The target is diphosphoinositol polyphosphate phosphohydrolase 1-like isoform X1, from Halichondria panicea.

Its sequence is: MKTVLWLRSLLCWRMNGSQAQSTVAGCNGDTHILKSDRHGQMRVYDAVDGYRLRADVVCFRDTRKEEMLLVTAKSLDVWTIPGGGYEPGETFEETALREANEEAGVEGTILEYLGTFDYSVKKTRTKLFTMVVTKELDKWQDMEKCNRQRRWFSREEAVANIRVGKPWKTAWVLLALENLHSDI

Our starting minibinder is: DERDERFERYARRVISIVMREFDVMREMLRENSDDGDGGGGVSDEDINQFRKDQMPSLADRLMEIRARL

Folding the sequences together gives this model.
């Protein structure tokens, strides 16, 4: 209820054309910082609030979005979407494609940007994308390093698997199944 | 005009998806608790906090889309 009323007010506000500081991208050189974790891995954080910067990507066979590629989590017991930390010198689109390549062994093209989503408990800030897969590698980093598997699922099966294994990501997967450009 | 109307339909649909999915997740947690196995390890508080985080994020994205129309 309150969310609907708040967003209704938001829609009225934006129809009046105000543009605040909204589009200053988190990709500016002054907007993030590097820290080494205790294992020597470099992580990138937002300089203002310290959230870890990440990208996730939903991988489709094509723009019909009837089949979605999932990977096993590092635990190897549940299915999820590829994703991981932003690295210096890349765009967030490049982060999404790199993680899909490393975790799922695929190459492709970014289709859509769906938004930036925070999780305040873990202090992560995730940019969410969709992509179309154009190539599947026979060997890839996470298959060799930690036996990560990949599999194509129908859209219904993919949603069901995400709900079981990574329920927080289910809303993101459902958003990815919507066609933003065909509606607006 | 027609673009404004299409944006409103999209916005309402994605908000509905997010709201319904949190209800589904809450129901799944309740069913797992009834089974007594401690299921997904997800508390109502975690679900509520994640929901609170996602709604402003979704609103910001919708504002970005509207601004580009």

The structures here are computed rather than measured, so every effect on binding is a prediction.

Our first trial puts alanine in place of Asp53, in the binder's second helix. The aspartate rests against the target's Asp118, Tyr119 and Ser120, and hydrogen-bonds to both the backbone and the side chain of that serine. The result is a large predicted loss, and we keep the starting design. With alanine, the binder cannot be placed reliably on the target, probably because a methyl group can supply neither hydrogen bond.

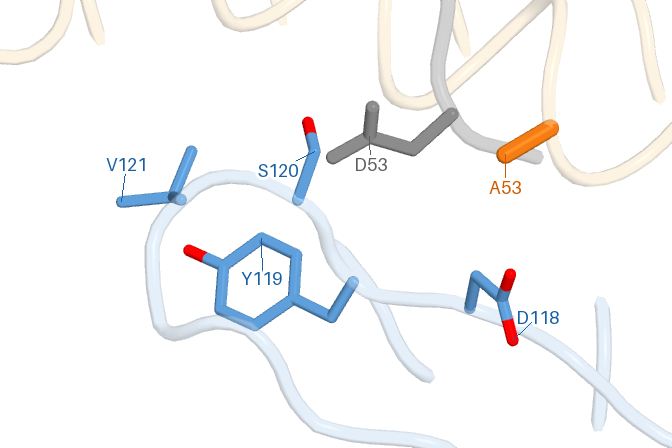
Alanine (orange) in place of binder Asp53 (gray), with the target's Asp118, Tyr119, Ser120 and Val121 in blue. Dashes in these pictures mark polar contacts in a single prediction; the discussion ignores those that don't recur across predictions.

Now we move to the first helix and put methionine in place of Val14, which touches the target's Leu175. This version is predicted to bind more tightly and becomes the best design so far. Methionine keeps that contact and also reaches the target's Glu178, while the binder's Val42 leaves target Trp168. A longer hydrophobic side chain seems to fill this space better.

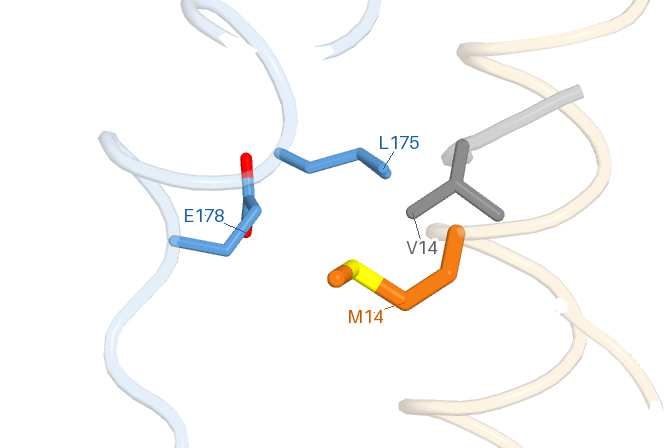
Methionine in place of binder Val14, with the target's Leu175 and Glu178.

Next door, we try methionine in place of Ile15, which lies against the target's Leu10. Predicted binding is about the same, so isoleucine stays. Methionine retains Leu10 and adds the target's Trp6, and further contacts appear elsewhere. Apparently either side chain suits this greasy patch, and extra contacts need not bring a benefit.

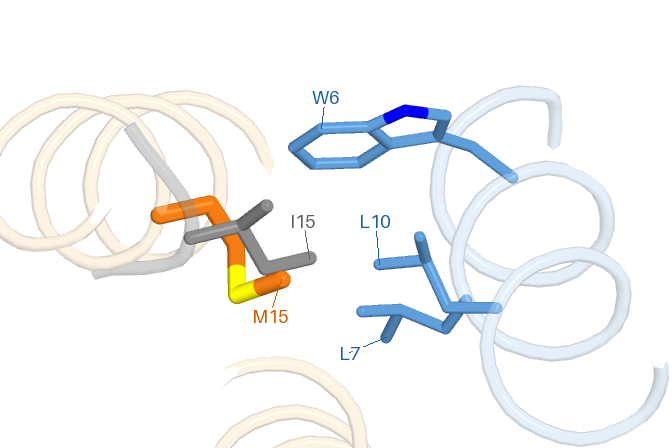
Methionine in place of binder Ile15, with the target's Trp6, Leu7 and Leu10.

Back in the second helix, consider glutamine in place of Arg61. The arginine lies along a target strand at Tyr113, Leu114 and Gly115, hydrogen-bonding to the backbone of Tyr113. The variant is far inferior by the score, and we drop it. Glutamine still touches Leu114 and Gly115, but loses Tyr113, and the binder shifts. It may be too short to make the backbone bond.

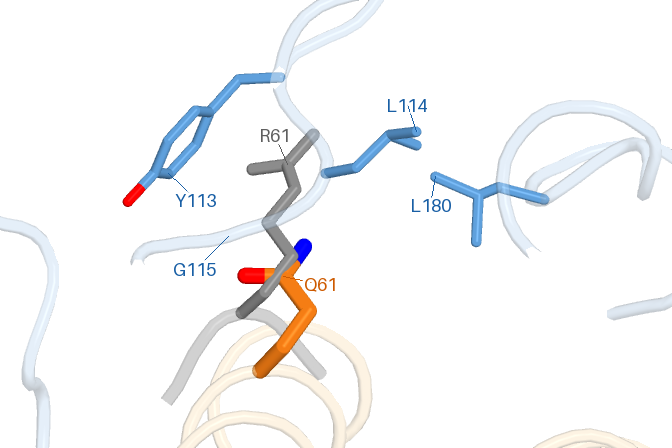
Glutamine in place of binder Arg61, with the target's Tyr113, Leu114, Gly115 and Leu180.

Earlier in that helix, we put arginine in place of Gln49, which touches the target's Val121. This brings a predicted gain, so the best design so far now carries Met14 and Arg49. The binder repositions, with arginine against the target's Tyr119 and Trp168. Binder Glu45, Gln54 and Arg61 gain hydrogen bonds, while Met25 and Phe50 give up some packing. Arginine's flat, positive end suits aromatic rings, which may explain the gain, although the wider rearrangement could contribute too.

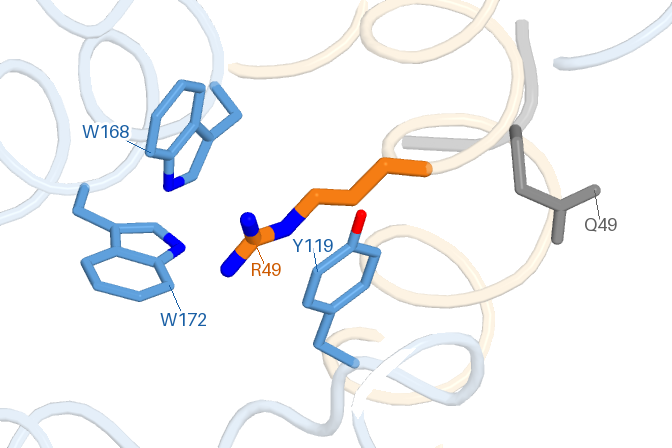
Arginine in place of binder Gln49, with the old binder laid onto the new pose beside the target's Tyr119, Trp168 and Trp172.

What about aspartate in place of Ile17? This first-helix residue sits against the target's Leu174, Leu175 and Glu178. The variant is predicted to bind more weakly and is set aside. The binder moves, and aspartate only grazes Leu174. A short, negative side chain is probably a poor neighbor for leucines and a glutamate.

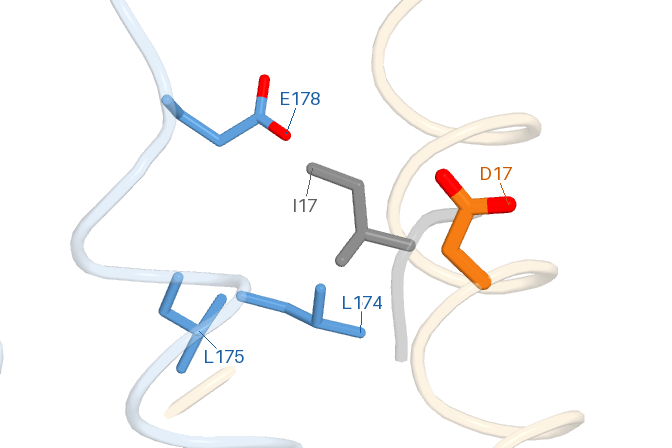
Aspartate in place of binder Ile17, with the target's Leu174, Leu175 and Glu178.

The next trial puts tryptophan in place of Phe50, a second-helix residue that now just brushes the target's Ala171. By the score it is roughly a tie, and phenylalanine remains. The larger ring contacts the target's Tyr119, Trp168 and Ala171, and hydrogen-bonds to the Trp168 backbone. However, binder Val24 and Met28 leave target Arg163, and binder Glu45 loses its bond to Tyr119, so the changes may cancel.

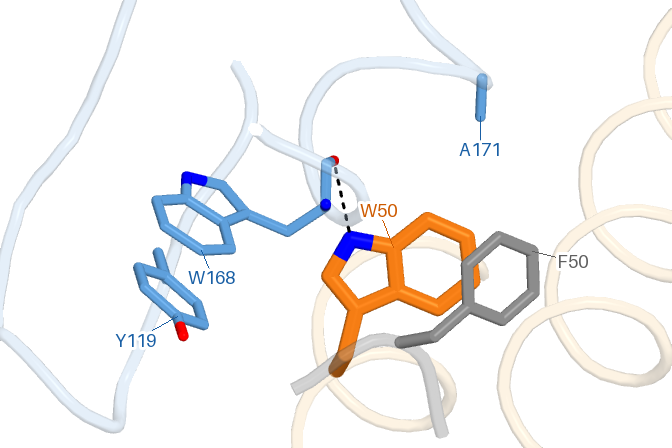
Tryptophan in place of binder Phe50, with the target's Tyr119, Trp168 and Ala171.

Now take aspartate in place of Glu21, in the first helix. The glutamate forms a salt bridge with the target's Arg163 and touches its Thr170, Ala171 and Leu174. We see a large predicted loss, so glutamate stays. Aspartate keeps all of these but Ala171, yet the binder shifts, and its Arg49 leaves the target's Tyr119 and Trp168. Holding the salt bridge with a shorter side chain may pull the rest of the interface out of position.

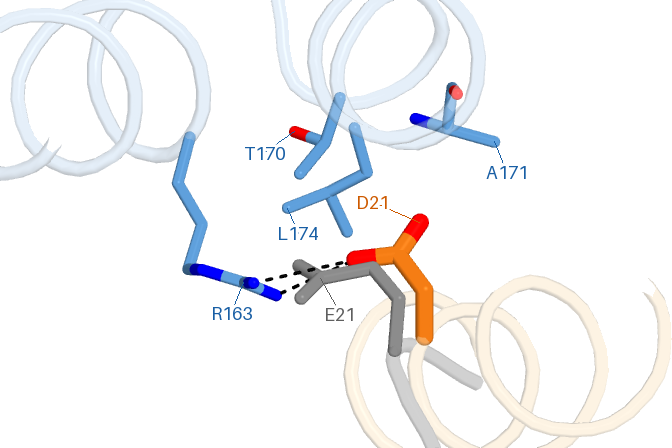
Aspartate in place of binder Glu21, with the target's Arg163, Thr170, Ala171 and Leu174.

We revisit a position with leucine in place of Met14, which at this point touches the target's Leu175 and Leu180. The prediction hardly moves, and we keep methionine. Leucine contacts the target's Leu175 and Glu178. Together with the earlier trial, this suggests that the site prefers a hydrophobic residue larger than valine, with no particular need for sulfur.

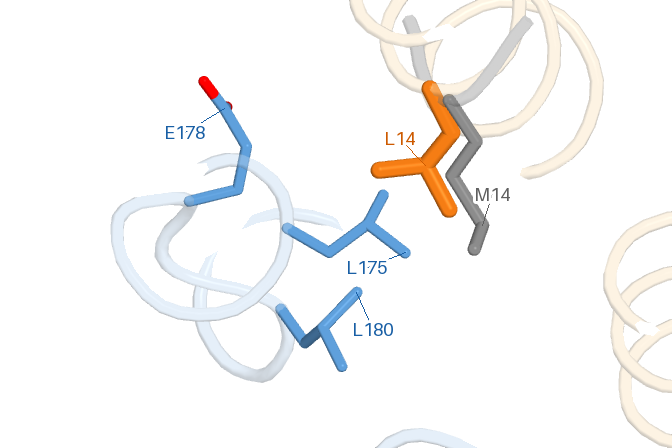
Leucine in place of binder Met14, with the target's Leu175, Glu178 and Leu180.

One helical turn earlier, we put phenylalanine in place of Tyr10, whose ring meets the target's Leu180 and Ile184. This design is predicted to bind much more weakly and is discarded. Phenylalanine keeps both contacts and adds the target's Asp183, while hydrogen bonds rearrange along the binder's second helix. The missing hydroxyl had no modeled hydrogen bond to the target, so the local contacts do not explain this result.

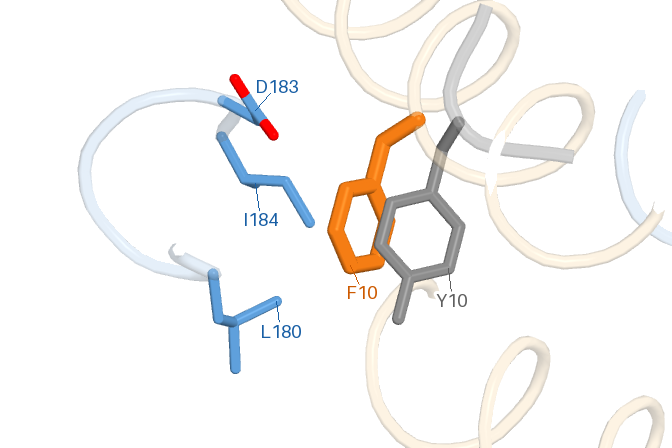
Phenylalanine in place of binder Tyr10, with the target's Leu180, Asp183 and Ile184.

Next comes leucine in place of Glu64, a second-helix residue in only faint contact with the target's Tyr113. By the score the edit is far inferior, and we leave it behind. No dependable arrangement of the complex emerges. Perhaps a charged residue suits this position better than a greasy one, but so slight a contact cannot account for the effect.

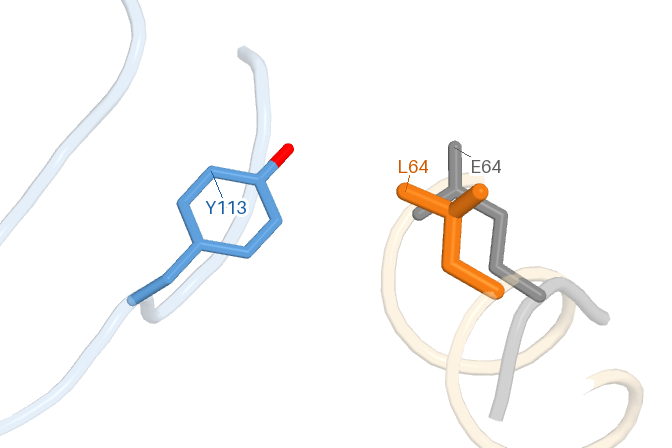
Leucine in place of binder Glu64, with the variant laid onto the earlier design's pose beside the target's Tyr113.

Now we try methionine in place of Arg61. The arginine still lies along the target strand, here hydrogen-bonding to the backbones of both Tyr113 and Leu114. The predicted loss is large, and arginine stays. Methionine touches only Leu114, and the binder shifts. Since neither glutamine nor methionine substitutes, the position seems to need reach and hydrogen-bond donors together.

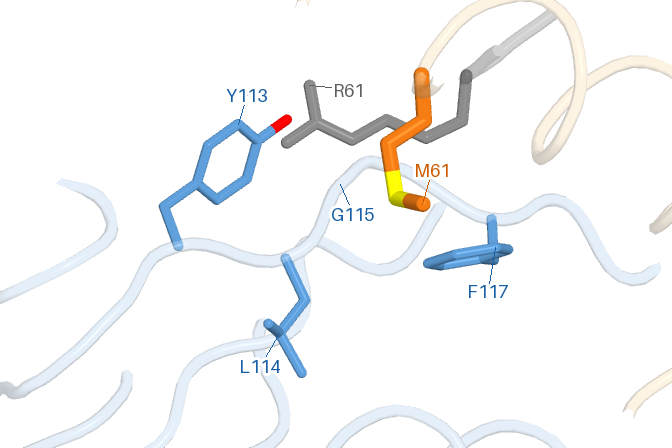
Methionine in place of binder Arg61, with the target's Tyr113, Leu114, Gly115 and Phe117.

In the same helix, we put glutamate in place of Asp53, which still nestles against the target's Asp118, Tyr119 and Ser120 and bonds to the serine. Binding is predicted to be far weaker, so aspartate remains. Glutamate preserves the hydrogen bonds but loses the close packing, and the binder moves, taking its Arg49 off the target's aromatic rings. Recalling alanine, we can infer that both the bonding group and its distance from the helix matter.

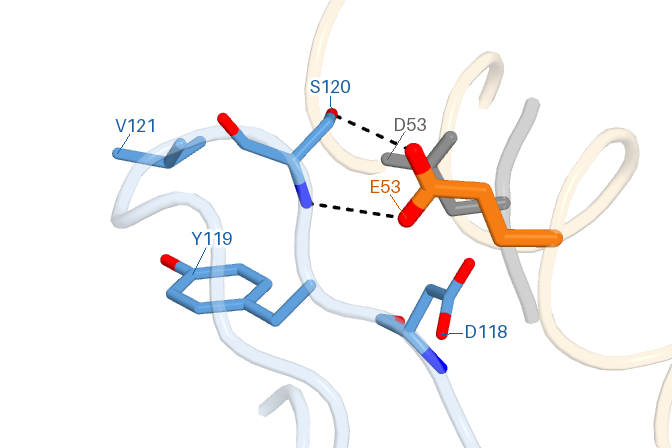
Glutamate in place of binder Asp53, with the target's Asp118, Tyr119, Ser120 and Val121.

Further along that helix, we try leucine in place of Ala59, which touches the target's Leu10. This variant is superior by the score, and Leu59 joins Met14 and Arg49 in the best design so far. Leucine reaches both Leu10 and Leu11 on the target's N-terminal helix, probably covering hydrophobic surface that alanine leaves open. Elsewhere some contacts are traded, including a new salt bridge from binder Arg6 to target Asp183.

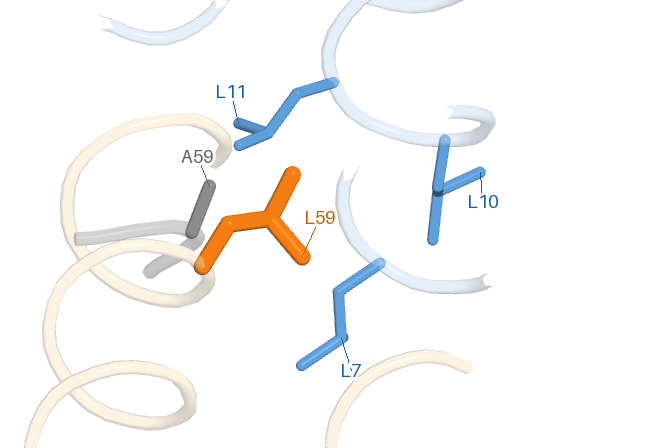
Leucine in place of binder Ala59, with the target's Leu7, Leu10 and Leu11.

On this new background, we again put aspartate in place of Ile17, which now touches the target's Leu174 and Glu178. This time the predicted loss is large, and isoleucine stays. The binder has no reliable placement, so we cannot read new contacts. As before, lost hydrophobic packing and repulsion from Glu178 are plausible causes.

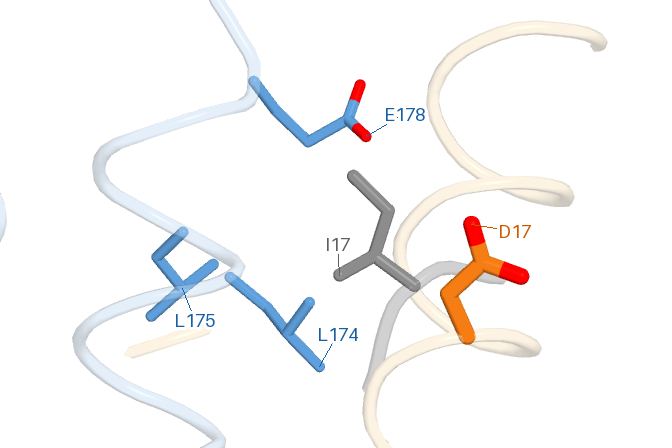
Aspartate in place of binder Ile17, with the target's Leu174, Leu175 and Glu178.

The best design overall therefore has methionine in place of Val14, arginine in place of Gln49 and leucine in place of Ala59. It is predicted to bind far more tightly than the starting design, and its interface is modeled with confidence.

Its sequence is: DERDERFERYARRMISIVMREFDVMREMLRENSDDGDGGGGVSDEDINRFRKDQMPSLLDRLMEIRARL

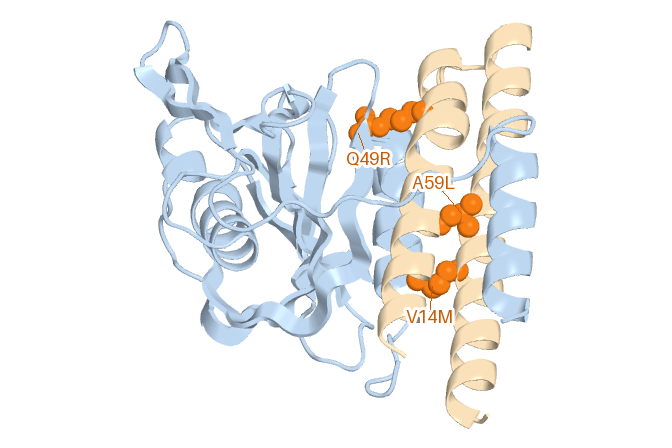
The whole final complex, with the target pale blue, the binder pale orange and the side chains that differ from the start as orange spheres.

So what does this target want from a binder? The predictions favor hydrophobic side chains against its leucine-rich helices: methionine or leucine at binder position 14, isoleucine at 17 and leucine at 59. They favor arginine at 49, beside the target's Tyr119 and Trp168. They also favor polar anchors of just the right length: binder Glu21 for target Arg163, binder Asp53 for target Ser120, and binder Arg61 for the target backbone at Tyr113.

Binder positions 15 and 50 tolerate methionine and tryptophan respectively, without a predicted gain, while Tyr10 and Glu64 are best kept, for reasons the contacts leave unclear. The predictions argue against putting aspartate at 17, removing an anchor's hydrogen bonds, or swapping aspartate and glutamate at 21 or 53, even though the charge stays the same.